Engineer: The target is a MYM-type domain-containing protein from Ligilactobacillus salivarius: MMVEKNKFCKNCGKEIVNKYYYLDEDLLDKEKVFCSINCLFRNMLKTGKIEEITVKDYCKDGLSAICKSCNKEYFASDNELRKNKKLIVDRNGNEFCNADCCIDYYINTDEIILGRI

The starting binder is a nanobody: EVQLVESGGGLVQPGGSLRLSCAASGRASRIRVMAWYRQAPGKGRELVAGITGGGRTDYADSVKGRFTISRDNAKNTLYLQMNSLRPEDTAVYYCAAAVIFGPNDDFARPSNYAYWGQGTLVTVSS

The two are predicted to dock like this:
């Protein structure tokens, strides 16, 4: 028996009436759906699928970080502005300049999926 | 990218001891957490023990007092000293690693680990 139910954004609780987003890894979890990319991204931070960390702290091992999306490189020895910038890192060790780079990568690799009601 | 290679598995009698090793290579200096998991026939993977780069550890209740996890950060090598082995410890043992933790630092959640070894078989039998 198929039960049709209204979908609600897991992050903000709003009812989804048209399109929604989810992570490919959560395909089978019908409740992990989001009304927007922003809500999905916030949930990734909340649940620890991604982490924000400064260049200074992340690169203290002497290795650089390289954004997977735009290839910009960061060093612990960078100036104060760049070393205090927060990178985004995922569980696979992918490094991103910011939310936009992370989101672009996840869309382009089919990790973020668009669904429609 | 990180590669993990386990070693040290084998056949041992009940009450015996065994030491497992896991060598991490590649960008291993970015690893923040490592763990040993095991999978017995017909069962899912379960946490045995976990350790952070800072030395915080956790153990499954079934192995507390018998197993000791340790990590050599300079060699990027994870160890599991297994003492007082029992037949129920028979399983394939897997090394797992991650470059970030979730907000709850749950060692017992397999999806928190991006890197896995191929496994090493431990058989405890008379």
């Amino acid at each position: 028996m198929m039960v049709e139910k209204n979908k609600f954004c897991k992050n903000c609780g709003k009812e989804i009436v048209n399109k929604y987003y989810y992570l490919d890894e959560d395909l089978l979890d019908k409740e992990k759906v989001f009304c927007s990319i922003n809500c999905l991204f916030r949930n990734m931070l909340k649940t620890g699928k991604i982490e924000e960390i400064t260049v200074k702290d992340y690169c203290k091992d002497g290795l650089s970080a390289i954004c997977k999306s735009c290839n910009k490189e960061y060093f612990a020895s960078d100036n104060e502005l760049r070393k205090n910038k927060k990178l985004i890192v995922d569980r696979n060790g992918n490094e991103f300049c910011n939310a936009d780079c992370c989101i672009d990568y996840y869309i382009n690799t089919d990790e973020i999926i668009l669904g429609r009601i | 990218e990180v590669q993990l290679v386990e070693s040290g598995g084998g056949l041992v009698q009940p009450g015996g001891s065994l030491r497992l090793s896991c060598a991490a290579s590649g960008r291993a200096s970015r690893i923040r957490v490592m763990a040993w998991y095991r999978q017995a026939p017909g069962k899912g993977r379960e946490l045995v023990a976990g350790i952070t780069g800072g030395g915080r550890t956790d153990y499954a209740d079934s192995v507390k007092g018998r197993f000791t996890i340790s990590r050599d950060n300079a060699k990027n090598t994870l160890y599991l000293q297994m003492n007082s082995l029992r037949p129920e410890d028979t399983a394939v043992y897997y090394c797992a690693a991650a470059v970030i933790f979730g907000p709850n630092d749950d060692f017992a959640r397999p999806s928190n680990y991006a890197y896995w070894g191929q496994g090493t078989l431990v058989t405890v039998s008379s």

What does the site look like?

Analyst: On the target, it takes in helix residues T47, Y58 and C59, strand residues I50, E51, I53, A65, V89, D90, G93 and E95, and loop residues E25, D26, K32, G48, K49, D61, L63, S64, R91 and N92. Numbering runs sequentially along each chain, with no antibody scheme. Every structure and outcome here is a prediction, not a laboratory measurement. Each mutant is compared with the reference, the best design so far, which is initially the starting nanobody.

Engineer: What happens with V99→L, in the binder's CDR3?

Analyst: The starting design has no reliable placement on the target, so V99 has no contacts to assign. The mutant ranks worse, and its placement is also uncertain. Leucine is longer and branches farther from the backbone, but no contacts show whether that matters.

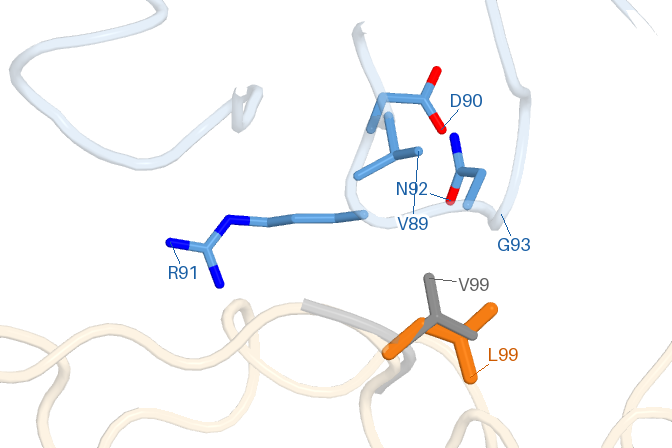
The V99→L swap, with the old side chain in gray, the new one in orange, and target residues V89, D90, R91, N92 and G93 in blue. These views use one predicted model apiece and draw its polar contacts as dashes; the text goes by what most predictions agree on, which may be fewer bonds.

Engineer: And P103→G, farther along that loop?

Analyst: The proline's partners are likewise unknown. With glycine the modelled interaction gets weaker, and the pose stays unresolved. Proline restricts the backbone while glycine frees it, so a floppier loop is one possible cause.

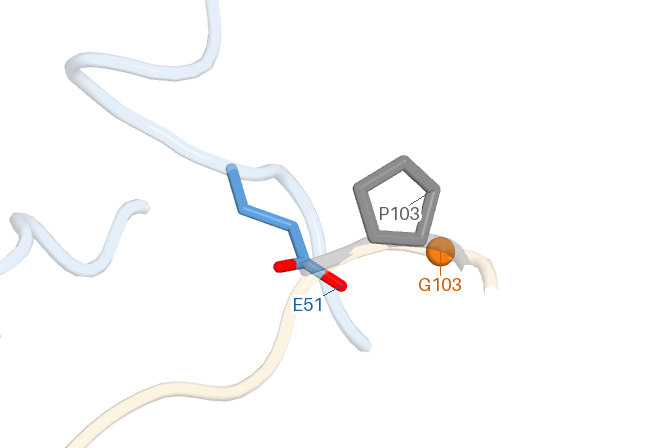
P103→G beside target E51, with the old binder laid onto the new pose.

Engineer: What does I100→G do?

Analyst: It removes a branched, hydrophobic CDR3 side chain whose contacts are undefined in the reference. This ranks worse. No trustworthy pose emerges, so I can only suggest that the design misses the nonpolar bulk.

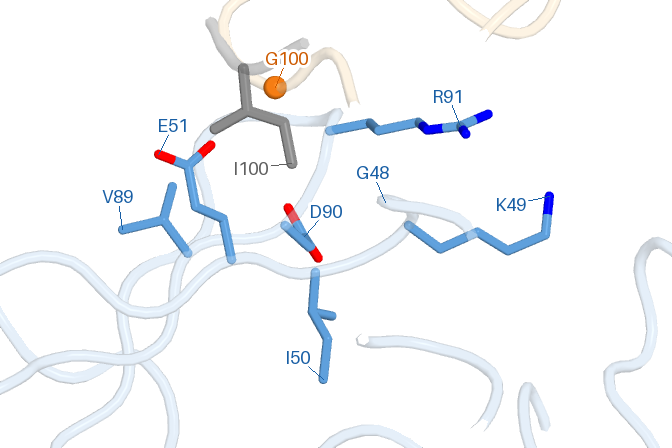
I100→G with target residues G48 to E51 and V89 to R91.

Engineer: How about I100→N at the same spot?

Analyst: Replacing that same unplaced isoleucine with asparagine also weakens the modelled interaction, again without a settled pose. Asparagine is close in size but polar. Taken with glycine, it suggests that this position prefers a hydrophobic side chain.

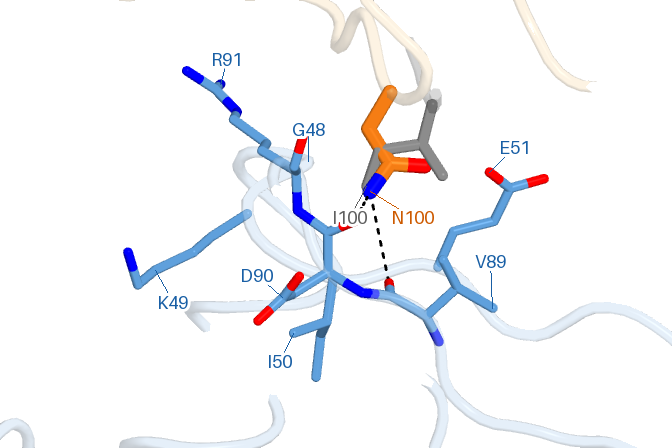
I100→N with target residues including I50, E51, V89, D90 and R91.

Engineer: Where does S111→W land?

Analyst: S111 is a small polar CDR3 residue, with no partner we can name. The mutant ranks about level with the reference, which stays as it is. The pose remains doubtful, so a large aromatic ring here seems to offer little.

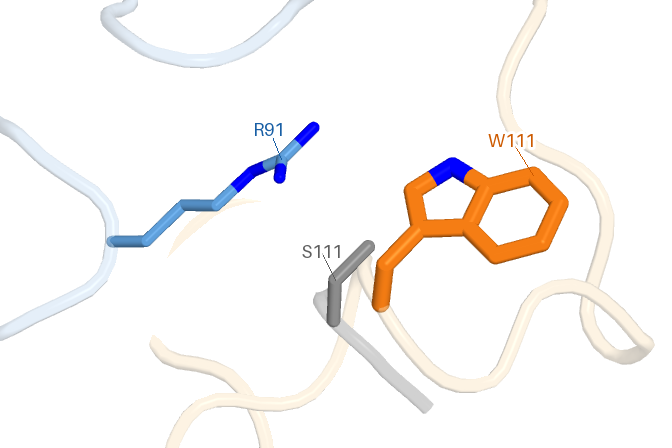
S111→W shown with target R91.

Engineer: And G102→R?

Analyst: That exchanges a CDR3 glycine, its contacts also unknown, for a long, positively charged residue. The modelled interaction is essentially unchanged, and the swap is not kept. With no dependable pose, there are no contacts to explain the indifference.

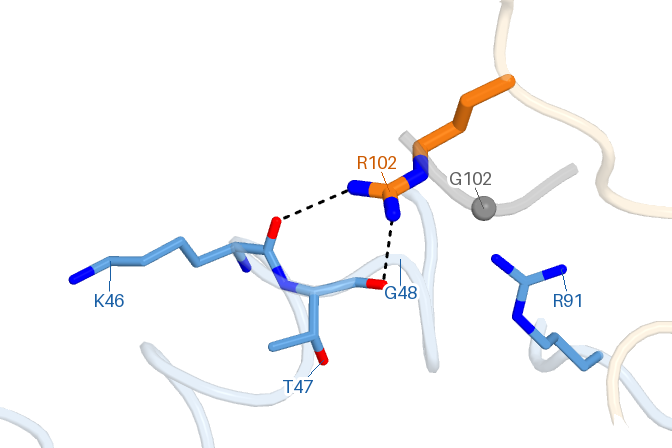
G102→R with target K46, T47, G48 and R91, the old binder overlaid on the new pose.

Engineer: What comes of N104→P?

Analyst: N104, also in CDR3, cannot be tied to any target residue. Proline ranks worse, and the binder's position is still unclear. Proline lacks both the side-chain amide and the backbone NH, and may force an unsuitable turn, though that is conjecture.

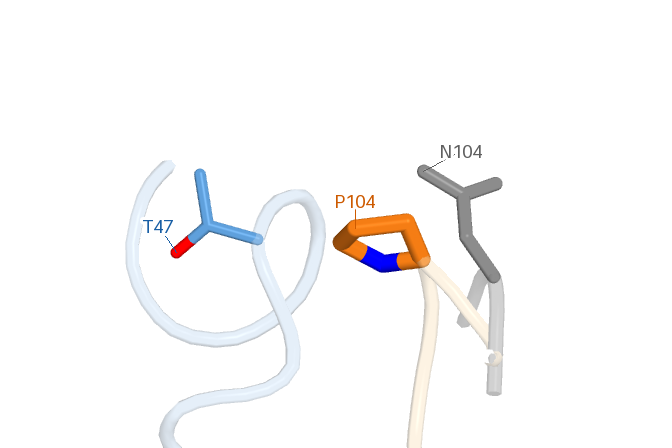
N104→P shown with target T47.

Engineer: What about S111→K?

Analyst: It starts from the CDR3 serine again, with no assignable contacts. The modelled interaction gets stronger, and this mutant becomes the reference. There is now a credible pose, in which the binder's K111 forms a salt bridge with target D26. Since tryptophan makes no real difference here, the likely benefit is a positive charge reaching an acidic loop, more than added size.

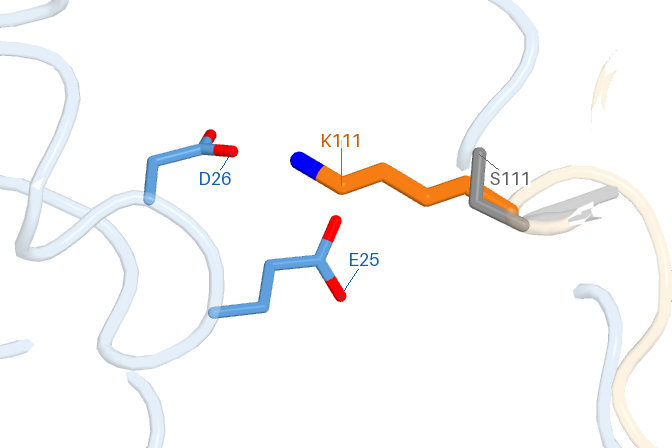
S111→K with target residues E25 and D26.

Engineer: With K111 in place, how does R30→K in CDR1 fare?

Analyst: In the reference, the binder's R30 forms salt bridges with target D61 and E95. It also hydrogen-bonds to the target's Y58 and the backbone of L63 and S64, and lies against Y58, D61 and L63. The mutant ranks far worse, and the pose is no longer reliable. Lysine keeps the charge, so the loss probably reflects arginine's flat guanidinium group, which can donate hydrogen bonds to several partners while packing with its face.

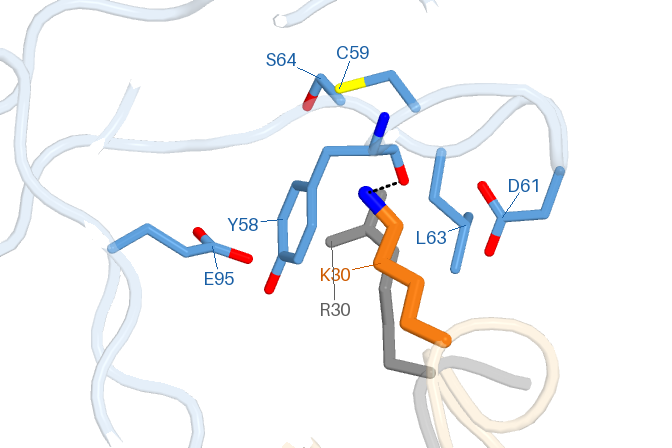
R30→K among target Y58, C59, D61, L63, S64 and E95.

Engineer: And nearby, R27→H?

Analyst: This CDR1 arginine pairs with target E95 and hydrogen-bonds to the backbone of target S64. With histidine the modelled interaction gets much weaker, and the binder cannot be placed with confidence. Histidine is shorter and mostly uncharged at neutral pH, so it probably supplies neither the reach nor the charge.

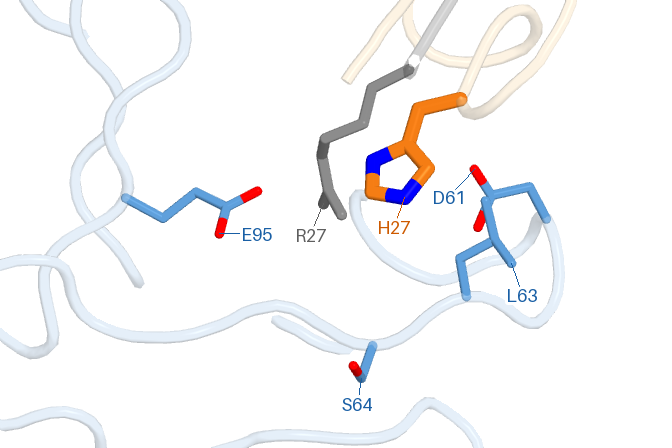
R27→H with target D61, L63, S64 and E95.

Engineer: Back in CDR3, what does K111→L do?

Analyst: It replaces the lysine that bridges to target D26. The result ranks worse, so lysine stays. L111 only grazes target R91, and the salt bridge is gone. Elsewhere, the binder's V99 loses its backbone hydrogen bond with target R91 and its packing against N92, while the binder's A114 loses contact with R91. Of serine, tryptophan, leucine and lysine, only lysine can form an ion pair with D26, and that link may help seat the rest of the loop.

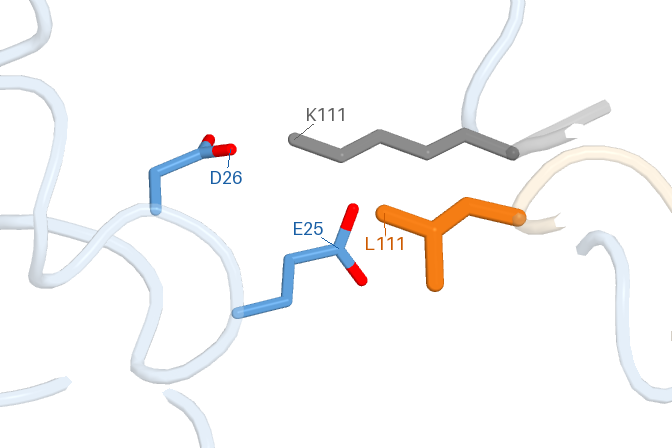
K111→L with target residues E25 and D26.

Engineer: What is the effect of R30→W?

Analyst: This swap puts tryptophan in place of the CDR1 arginine that bridges target D61 and E95 and nestles against Y58 and L63. The modelled interaction gets far weaker, and no convincing pose remains. Tryptophan offers a flat face but no charge, whereas lysine offers charge without the flat face. Since neither substitutes, this spot appears to need arginine's combination of charge, shape and hydrogen bonding.

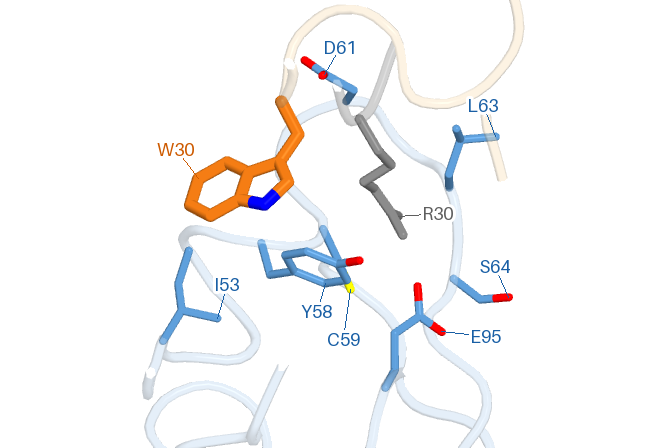
R30→W with target I53, Y58, C59, D61, L63, S64 and E95.

Engineer: How does S29→Q compare?

Analyst: S29, in CDR1, makes a hydrogen bond to target D61. Glutamine ranks better and is carried forward with K111. Q29 rests against target L63 in place of that bond, and the backbone of the binder's K111 gains a hydrogen bond to target R91. Meanwhile, binder R30 loses a hydrogen bond to target Y58, and binder D105 loses its salt bridge with R91. The longer side chain may help by covering the leucine, but with such mixed changes the contacts only partly explain the gain.

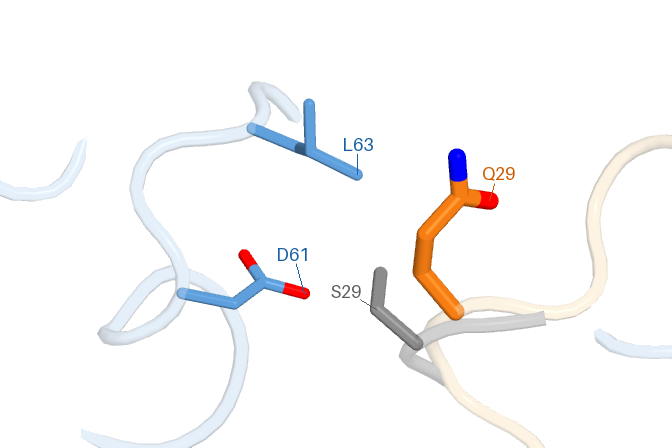
S29→Q with target residues D61 and L63.

Engineer: And A114→P, near the end of CDR3?

Analyst: The alanine sits against target R91 and N92. With proline the modelled interaction gets stronger, so P114 joins Q29 and K111 in the reference. The proline touches the same target residues. Binder D105 regains its salt bridge with target R91, while the backbone of binder K111 gives up its hydrogen bond to that arginine. With the direct partners unchanged, a plausible reason is that proline's ring steadies the loop in a shape that suits this surface.

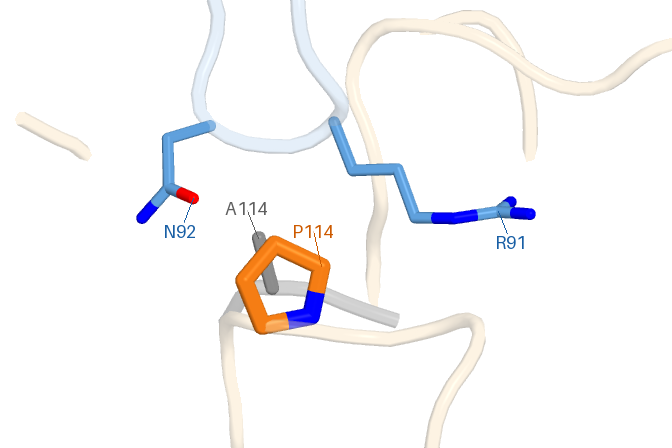
A114→P with target residues R91 and N92.

Engineer: Where does R27→Y come out?

Analyst: In the current reference, the binder's R27 still holds its salt bridge to target E95. The tyrosine mutant ranks far worse, and its placement becomes uncertain. Tyrosine is large and can hydrogen-bond, but it is neutral. Together with the histidine result, this suggests that an aromatic ring cannot stand in for a long, positively charged side chain beside E95.

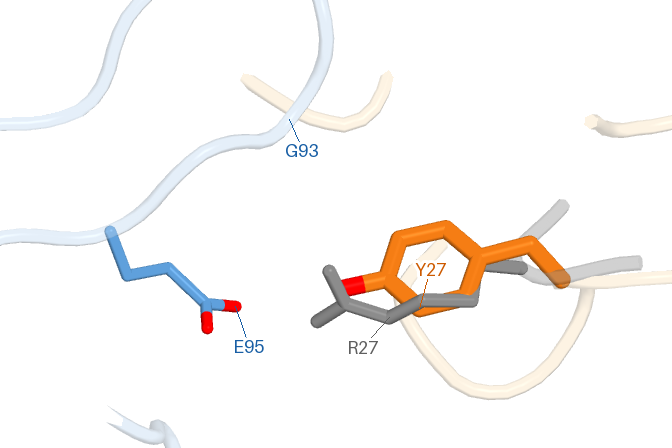
R27→Y with target residues G93 and E95.

Engineer: What happens with Y115→L?

Analyst: Y115, in CDR3, lies against target N92 and hydrogen-bonds to its backbone. The modelled interaction gets weaker with leucine, so tyrosine is kept. L115 makes only glancing contact with N92 and has no side-chain group for the hydrogen bond. Binder R27 picks up a hydrogen bond to the backbone of target S64, and the backbone of binder I100 gains one to target R91, but these apparently do not make up for the lost ring and hydroxyl.

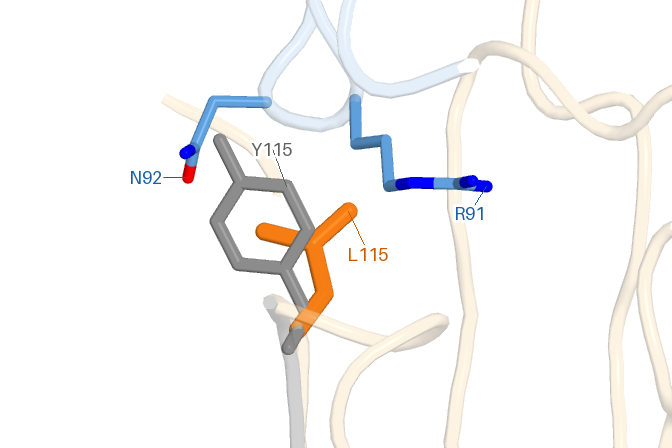
Y115→L with target residues R91 and N92.

Engineer: Which design comes out best overall?

Analyst: The S29→Q/S111→K/A114→P mutant, which ranks far better than the start, although its predicted interface carries only moderate confidence. Its sequence is: EVQLVESGGGLVQPGGSLRLSCAASGRAQRIRVMAWYRQAPGKGRELVAGITGGGRTDYADSVKGRFTISRDNAKNTLYLQMNSLRPEDTAVYYCAAAVIFGPNDDFARPKNYPYWGQGTLVTVSS

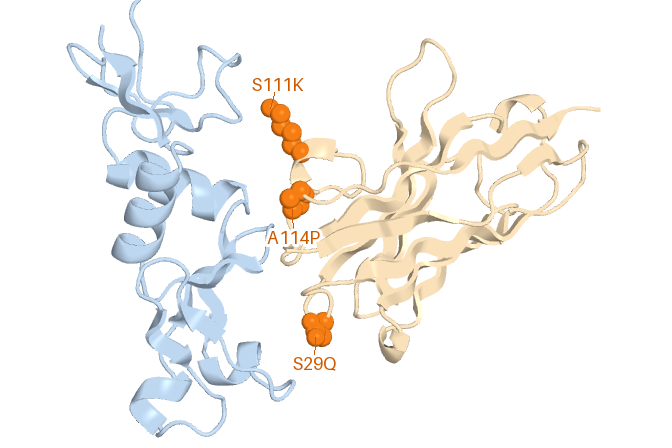
The whole final complex, with the target in pale blue, the binder in pale orange, and the side chains from S29→Q/S111→K/A114→P as orange spheres.

Engineer: So what does this target want from a binder?

Analyst: The predictions favor positive side chains placed against its acidic residues. In CDR1, that means arginine at 27 for target E95 and at 30 for target D61 and E95, with glutamine at 29 lying on target L63. In CDR3, it means lysine at 111 for target D26. Placement seems to matter, since an extra arginine at 102 makes no real difference.

They also favor a CDR3 fitted around target R91 and N92, with valine at 99, proline at 114 and tyrosine at 115. Position 100 appears to want a hydrophobic side chain, and its isoleucine rests against target I50, E51 and V89 to R91. Binder R32 pairs with target E51, and binder D105 and N112 engage target R91, but no swap tests those contacts. Nor does any test binder R109, which sits near the like charge of target K32.

Above all, the predictions argue against replacing the arginines at 27 and 30, even with lysine at 30. They also disfavor leucine at 99, 111 or 115, a tiny or polar residue at 100, glycine at 103 and proline at 104.